# Mutating a nanobody against a bacterial 5'-nucleotidase

Target, 5'-nucleotidase from a Clostridiales bacterium: MKILICNDDGIFSEGLKTLAKFLSKENDVFVMAPDGNRSAYSHSMSFFKKLELKKIEQDKNYVSYSLSGTPADCVRFGTEFFKDIKFDLIVSGVNIGSNAGTDTLYSGTVSACFEACILSIPSIALSCVTDKNCEIDYKSLYKNLSKVFPDLVNNVSKNYVLNVNFPNKECEKKVKYCKLGVQLYSDRYILNDDGTYMLVGDILKNDKNDEDCDVEWLRKG

Starting nanobody, numbered sequentially along the chain: QVQLVESGGGLVQTGGSLRLSCAASGRTDRIYEMGWFRQAPGKEREFVSSIFGRDGYTFYANSVKGRFTISRDNAKNTVYLQMNSLKAEDTAVYYCAAQVIDYIDEDYVRLEEYWGQGTQVTVSS

Computed backbone of the complex, before any changes:
Amino acid sequence: MKILICNDDGIFSEGLKTLAKFLSKENDVFVMAPDGNRSAYSHSMSFFKKLELKKIEQDKNYVSYSLSGTPADCVRFGTEFFKDIKFDLIVSGVNIGSNAGTDTLYSGTVSACFEACILSIPSIALSCVTDKNCEIDYKSLYKNLSKVFPDLVNNVSKNYVLNVNFPNKECEKKVKYCKLGVQLYSDRYILNDDGTYMLVGDILKNDKNDEDCDVEWLRKG
Amino acid sequence: QVQLVESGGGLVQTGGSLRLSCAASGRTDRIYEMGWFRQAPGKEREFVSSIFGRDGYTFYANSVKGRFTISRDNAKNTVYLQMNSLKAEDTAVYYCAAQVIDYIDEDYVRLEEYWGQGTQVTVSS
Repeated sequence: MKILICNDDGIFSEGLKTLAKFLSKENDVFVMAPDGNRSAYSHSMSFFKKLELKKIEQDKNYVSYSLSGTPADCVRFGTEFFKDIKFDLIVSGVNIGSNAGTDTLYSGTVSACFEACILSIPSIALSCVTDKNCEIDYKSLYKNLSKVFPDLVNNVSKNYVLNVNFPNKECEKKVKYCKLGVQLYSDRYILNDDGTYMLVGDILKNDKNDEDCDVEWLRKG
Repeated sequence: QVQLVESGGGLVQTGGSLRLSCAASGRTDRIYEMGWFRQAPGKEREFVSSIFGRDGYTFYANSVKGRFTISRDNAKNTVYLQMNSLKAEDTAVYYCAAQVIDYIDEDYVRLEEYWGQGTQVTVSS
């Protein structure tokens, strides 16, 4: 597959590098990410804003560029900057800290994937829970990616975003998809007056009778 | 390195229609996005519509959605704005704009913007 990778945490994030290293083993990987950490805006686009792009040497197995824009700008610009590439998948992450519940509407990690929906490209948003020191075990993250990613690819759609939250340790169990009614969003978009888009969705509460499970998004296809 | 020439402006009555054209010349192979902005007297320039990408994704300001249609002829490097059901508040100078990928050096790239001179649209009651 040809995969565009972006994030909210910026081009130098270790979560981004871990993801790019993993995916580049069997895929054609292209990275475009913000030149700095962006605040938790849900979805933002830069119409006719001056954007600056710089090539960053990170790894021999994939190309990397920083962009002076939002995560959504990275998706929009990245899909046209790589002139002869038609991307099969957009992957945003891996974000430091989980994105769950109503916070997903305001996440830069998820907003990049909402831009992918506008462009009719399947997308996955990836986040990892931090420990008490706000740190991630990147070896465990890499292993969890290898266990989970094939199943995620089988469930992607251009009509919704898969929002995935990893535990901060090697998971011994398969990926848990939450029961219907944990968290859903609608496939409805609202165009704002400034030419930006906002995804409008319903959030369903977790059933307290379920076993301990991570909140995961599956959009009706 | 890109030149934009607008045409099709003029005077029209409320409810009428106009079609604006914007022809691009020069280094057009690197155009990322083209679109239309407008500026009424005493107001700031505002976004109207754009078309971007090789698949031609279109965007509209809410004030013109359903009334205006942007389109593109890639063979002519020309973007059109079909304006229907015109209102007095549509009176403005309409500017064509393009964003172009500019390769500064092997490691540094920038989006540059180019603007046309503008074409006057006047909607009389």

All structures and binding effects are computed predictions, not measurements.

## Variant 1: E33R

Binder E33, in CDR1, rests against target F48 and forms a salt bridge with target R76. Computed against the starting design, E33R is positive for binding and becomes the reference. R33 still touches target F48, the binder shifts, and binder D55 takes over the bridge to R76. This rearrangement may more than repay the lost pairing.

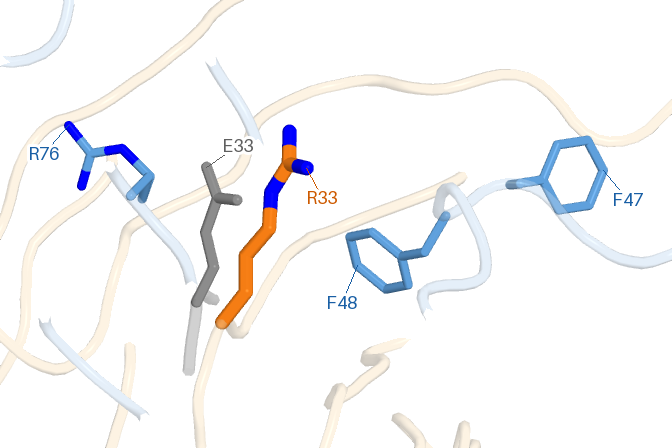
E33R near target F47, F48 and R76, with the old side chain gray, the new one orange and target residues blue. Throughout, dashed lines are the polar contacts of just the one model drawn; the description keeps to bonds found in a majority of the models.

## Variant 2: Y108G

Binder Y108, in CDR3, hydrogen-bonds to target E52 and lies against E52 and K54. As a result of Y108G, predicted affinity decreases, so the reference stands. No reliable pose emerges. Glycine probably both removes these side-chain contacts and loosens the loop.

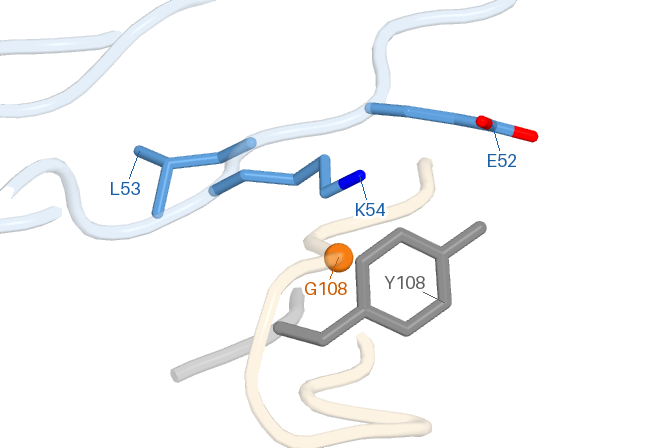
Y108G laid onto the earlier design's pose, with target E52, L53 and K54.

## Variant 3: E113A

Binder E113, in CDR3, contacts target S46 and F48, hydrogen-bonding to S46 and the F48 backbone. According to the structural model, E113A increases binding, and it is carried forward. Alanine only grazes target F48, while binder F47 and S50 gain contact with target F47 and F48, respectively. Holding a carboxylate beside this aromatic patch may cost more than its hydrogen bonds return.

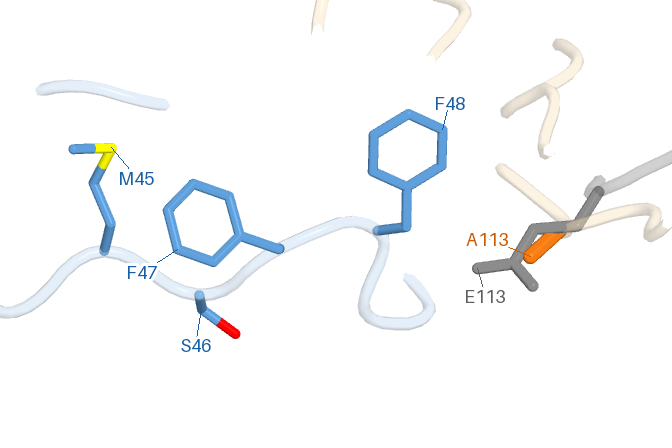
E113A beside target M45, S46, F47 and F48.

## Variant 4: D55F

Binder D55, in CDR2, pairs with target R76. Per the model, D55F probably impairs recognition severely, and it is discarded. The complex cannot be placed with confidence. A bulky, neutral ring presumably cannot replace a short acid at this arginine.

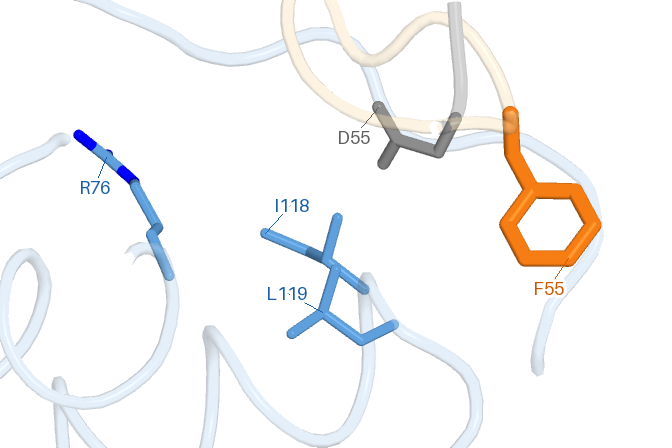
D55F with target R76, I118 and L119.

## Variant 5: G35S + R54K

Binder G35, in CDR1, brushes target F48; R54, in CDR2, touches target K83 and hydrogen-bonds to its backbone. If both mutations are made, predicted binding is much poorer, so neither is kept. S35 meets target F47, and K54 moves to the backbone of target T79. Binder F47 and S50 lose their contacts with the aromatic patch, perhaps through crowding, but neither mutation can be singled out.

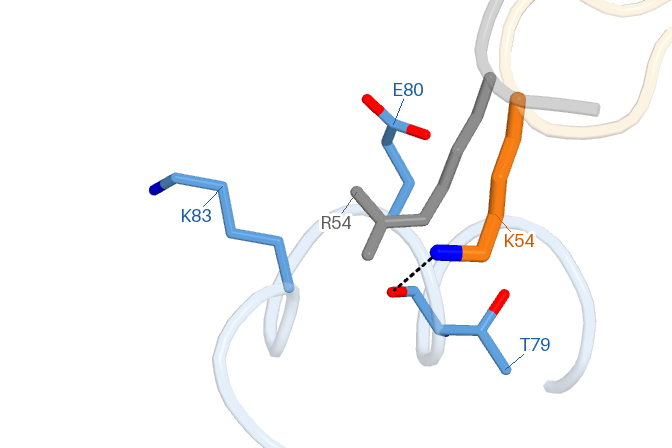
R54K near target T79, E80 and K83.

## Variant 6: Q99W

Binder Q99, in CDR3, sits against target F48 and hydrogen-bonds to the target K49 backbone. The Q99W variant is predicted to bind far less avidly than the reference and is dropped. It has no dependable pose, suggesting that the large indole fits poorly where a slender amide reaches the backbone.

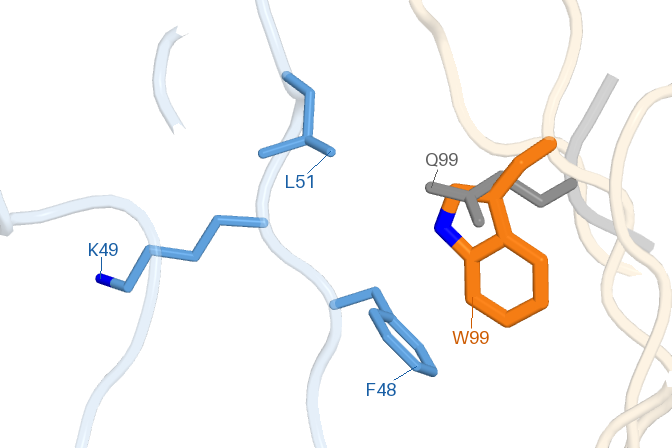
Q99W with target F48, K49 and L51.

## Variant 7: Y103I

Binder Y103, in CDR3, lightly touches target F81 and K83. Computed against the reference, Y103I is strongly negative for binding and is set aside. I103 makes no lasting target contact, and binder R33 and S50 leave target F48. Such light original contacts hardly explain the loss; tyrosine may support the loop's shape.

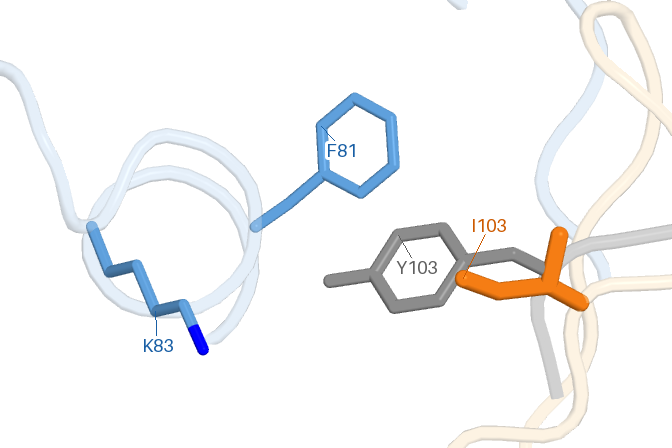
Y103I near target F81 and K83.

## Variant 8: Y32F

Binder Y32, in CDR1, lies against target R76, F77 and E80 and hydrogen-bonds to the F77 backbone. With Y32F, predicted affinity falls sharply, and tyrosine stays. Phenylalanine keeps the packing but loses the hydrogen bond, which suggests that the hydroxyl matters as well as the ring.

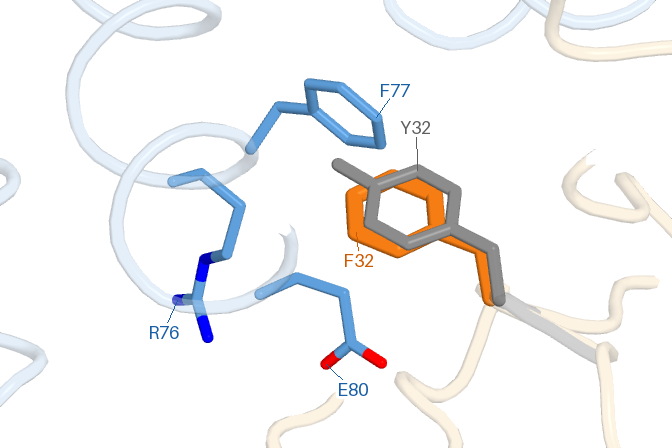
Y32F against target R76, F77 and E80.

## Variant 9: S50D + E112D

Binder S50, in CDR2, touches target F48, while E112, in CDR3, only skims target K50. According to the structural model, S50D + E112D increases binding, giving a new reference. The pose shifts: D50 hydrogen-bonds to target H43, and D112 forms a salt bridge with target K50. Binder R33 leaves target F48 to hydrogen-bond with target H43 and S46. This polar network probably outweighs the lost packing, though the two mutations' shares are unknown.

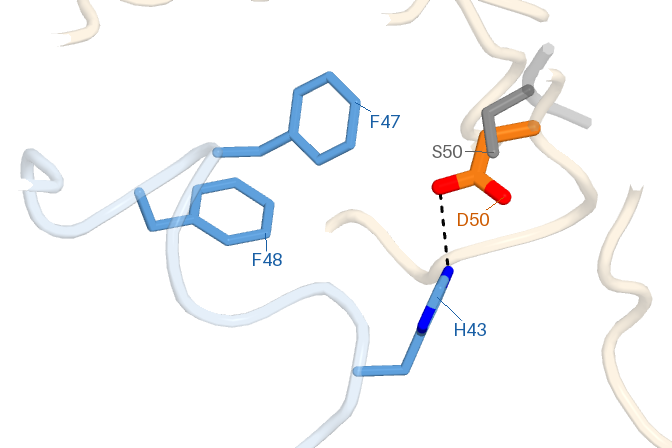
S50D with target H43, F47 and F48.

## Variant 10: T28I + Y57S

Binder T28, in CDR1, has no persistent target contact; Y57, in CDR2, leans on target I118. Per the model, T28I + Y57S probably impairs recognition, and the reference is unchanged. I28 remains uninvolved, while S57 barely reaches target R76 and I118. Binder F59 picks up both residues, apparently without making up the loss.

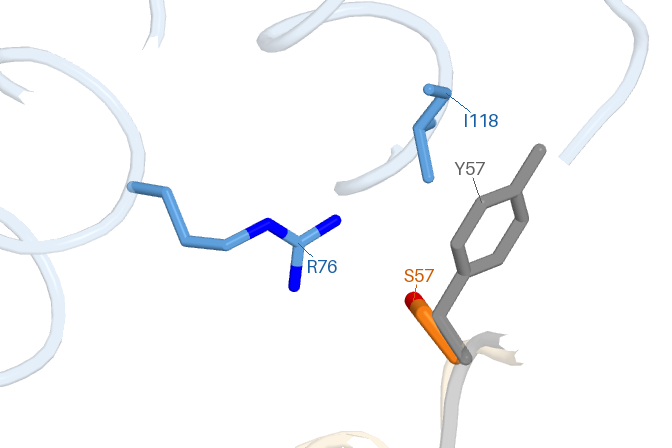
Y57S near target R76 and I118.

## Variant 11: Y32N + F59K

Binder Y32 covers target R76, F77 and E80, and F59, in CDR2, touches target H43. If both are replaced, predicted binding is far poorer, so the pair is rejected. No trustworthy pose is found. Losing aromatic surface at both sites is a plausible cause, although their effects cannot be separated.

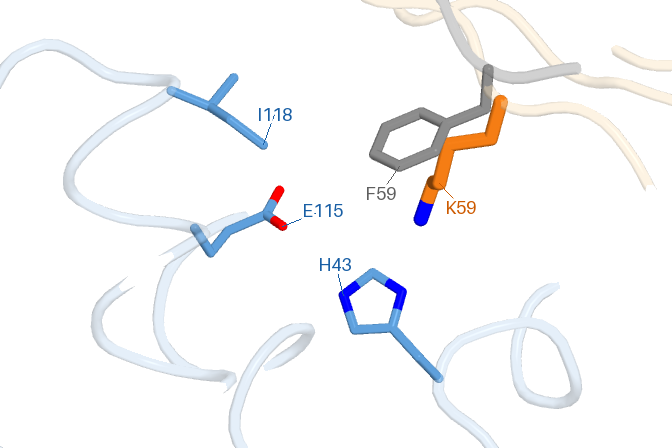
F59K with target H43, E115 and I118.

## Variant 12: F59Y + A97Y

Binder F59 rests on target H43, and A97, in CDR3, on target F47. The F59Y + A97Y variant is expected to bind much less avidly than the reference and is not retained. Both contacts persist, and Y59 adds a hydrogen bond to target E115. However, binder R33 loses its bonds to target S46 and the H43 backbone. Added bulk at either position may disturb that network.

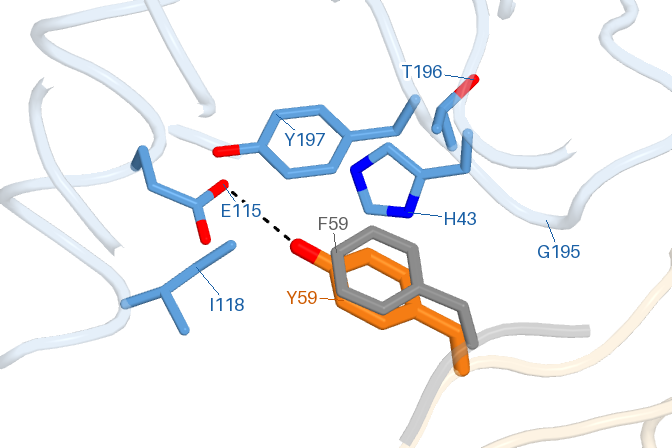
F59Y among target H43, E115, I118, G195, T196 and Y197.

## Variant 13: Y57S

Binder Y57, which contacts target I118, now changes alone. Computed against the reference, Y57S is negative for binding and is discarded. Serine again only grazes target R76 and I118, and binder Q99 loses target S46. This mutation could therefore account for variant 10 without T28I.

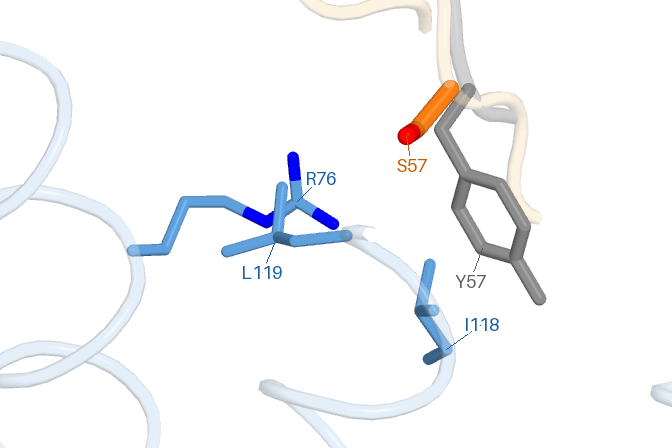
Y57S with target R76, I118 and L119.

## Variant 14: F52Y + D55E

In CDR2, binder F52 lies against target H43 and R76, and D55 bridges to R76. As a result of F52Y + D55E, predicted affinity drops steeply, and the reference stands. Y52 hydrogen-bonds to target E115, but E55 finds no stable partner despite keeping the charge. The pose shifts, taking binder R33 away from target H43 and S46 and close to the like-charged R76. Either mutation could drive this rearrangement.

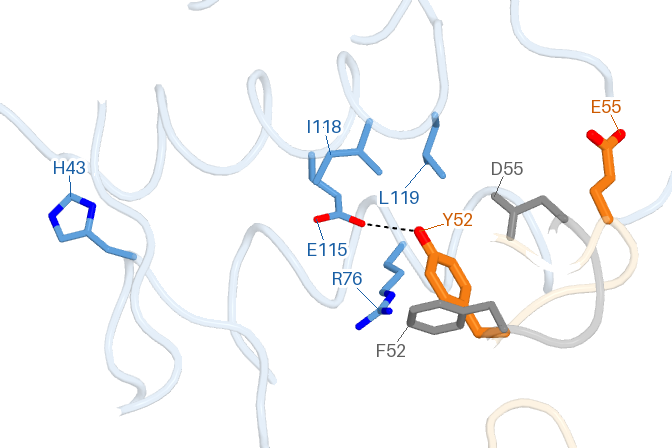
F52Y + D55E near target H43, R76, E115, I118 and L119.

## Variant 15: A113S

Binder A113 now touches target F47. According to the structural model, A113S leaves binding essentially unaffected, so alanine stays. Serine keeps the contact and adds a hydrogen bond to the target F47 backbone. Together with variant 3, this suggests that a small, uncharged residue matters more here than hydrogen bonding.

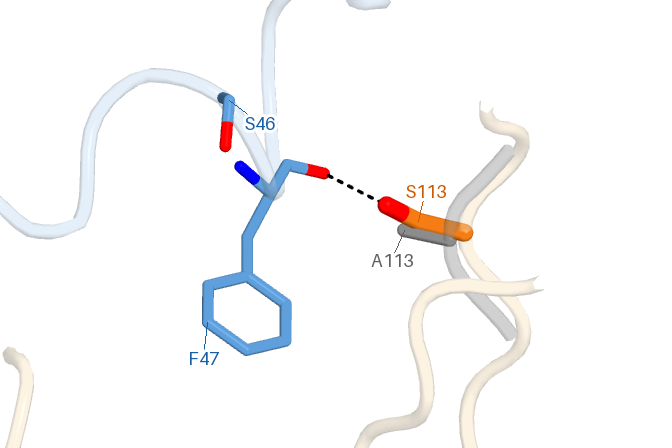
A113S beside target S46 and F47.

## Variant 16: D107N + V109T

In CDR3, binder D107 and V109 pair backbone to backbone with target K55 and L53, respectively; V109 also touches target F81. Per the model, D107N + V109T probably leaves recognition intact, and the reference is kept. Both backbone bonds survive, which likely explains the tolerance. T109 loses target F81, but binder Y103 gains it.

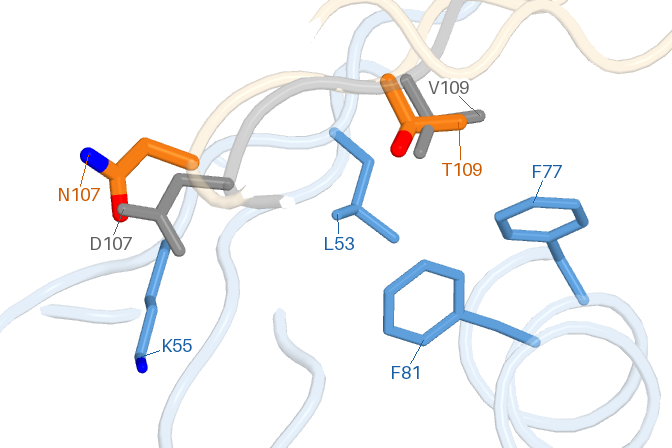
D107N + V109T with target L53, K55, F77 and F81.

## Variant 17: Y57F

Binder Y57 sits against target I118. If Y57F is made, predicted binding is much poorer, so tyrosine remains. F57 still touches I118, while binder Q99 loses packing against target S46 and F47. Neither a ring alone nor serine's hydroxyl seems to replace tyrosine, and the contacts do not explain why phenylalanine fares so badly.

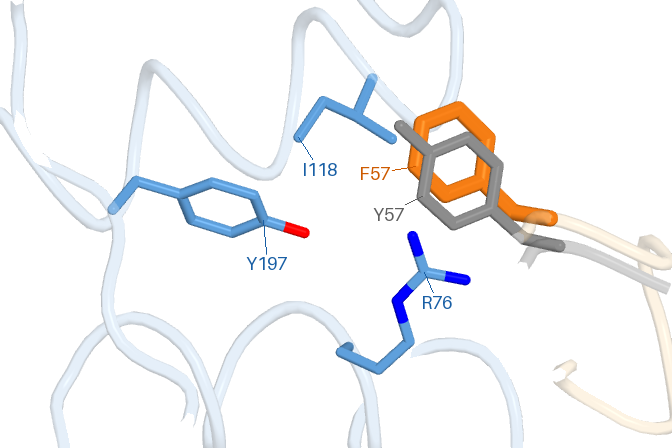
Y57F near target R76, I118 and Y197.

## What the target wants from a binder

The best design is variant 9, carrying E33R + S50D + E112D + E113A. It has a confidently modelled interface and is predicted to bind far better than the start.

Final sequence: QVQLVESGGGLVQTGGSLRLSCAASGRTDRIYRMGWFRQAPGKEREFVSDIFGRDGYTFYANSVKGRFTISRDNAKNTVYLQMNSLKAEDTAVYYCAAQVIDYIDEDYVRLDAYWGQGTQVTVSS

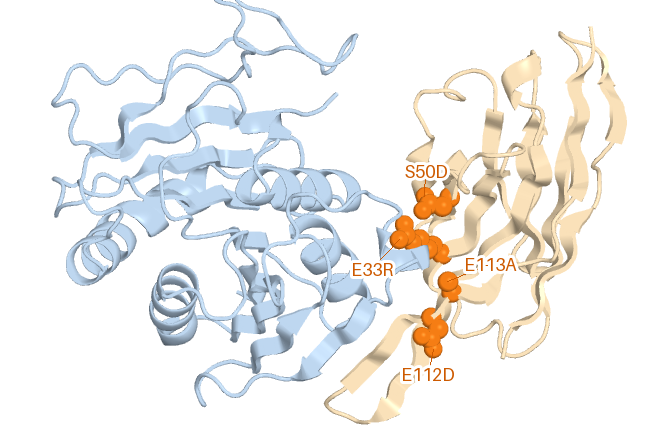
The final complex, with the target pale blue, the binder pale orange and side chains that differ from the start as orange spheres.

The predictions favor a polar network around target H43 and S46, supplied by binder R33, D50 and Q99. They also favor short acids at binder positions 55 and 112, facing target R76 and K50, while binder R54 pairs with target E80.

Aromatic residues provide much of the packing. Binder Y32 covers target R76, F77 and E80, Y57 meets target I118, and F52 and F59 flank target H43. Framework F37 and W115 contact target F47 and F48, where binder position 113 is best small and uncharged.

In CDR3, binder residues 107, 109 and 111 pair with the backbone of the target strand from L51 to K55. Similarly shaped side chains appear tolerated at 107 and 109, whereas tyrosine is preferred at 103 and 108.

The predictions argue against removing the hydroxyl from binder Y32 or Y57, shrinking Y57 or Y108, and placing bulky rings at 55 or 99. A new hydrogen bond is unlikely to pay if it comes at the expense of the network around target H43.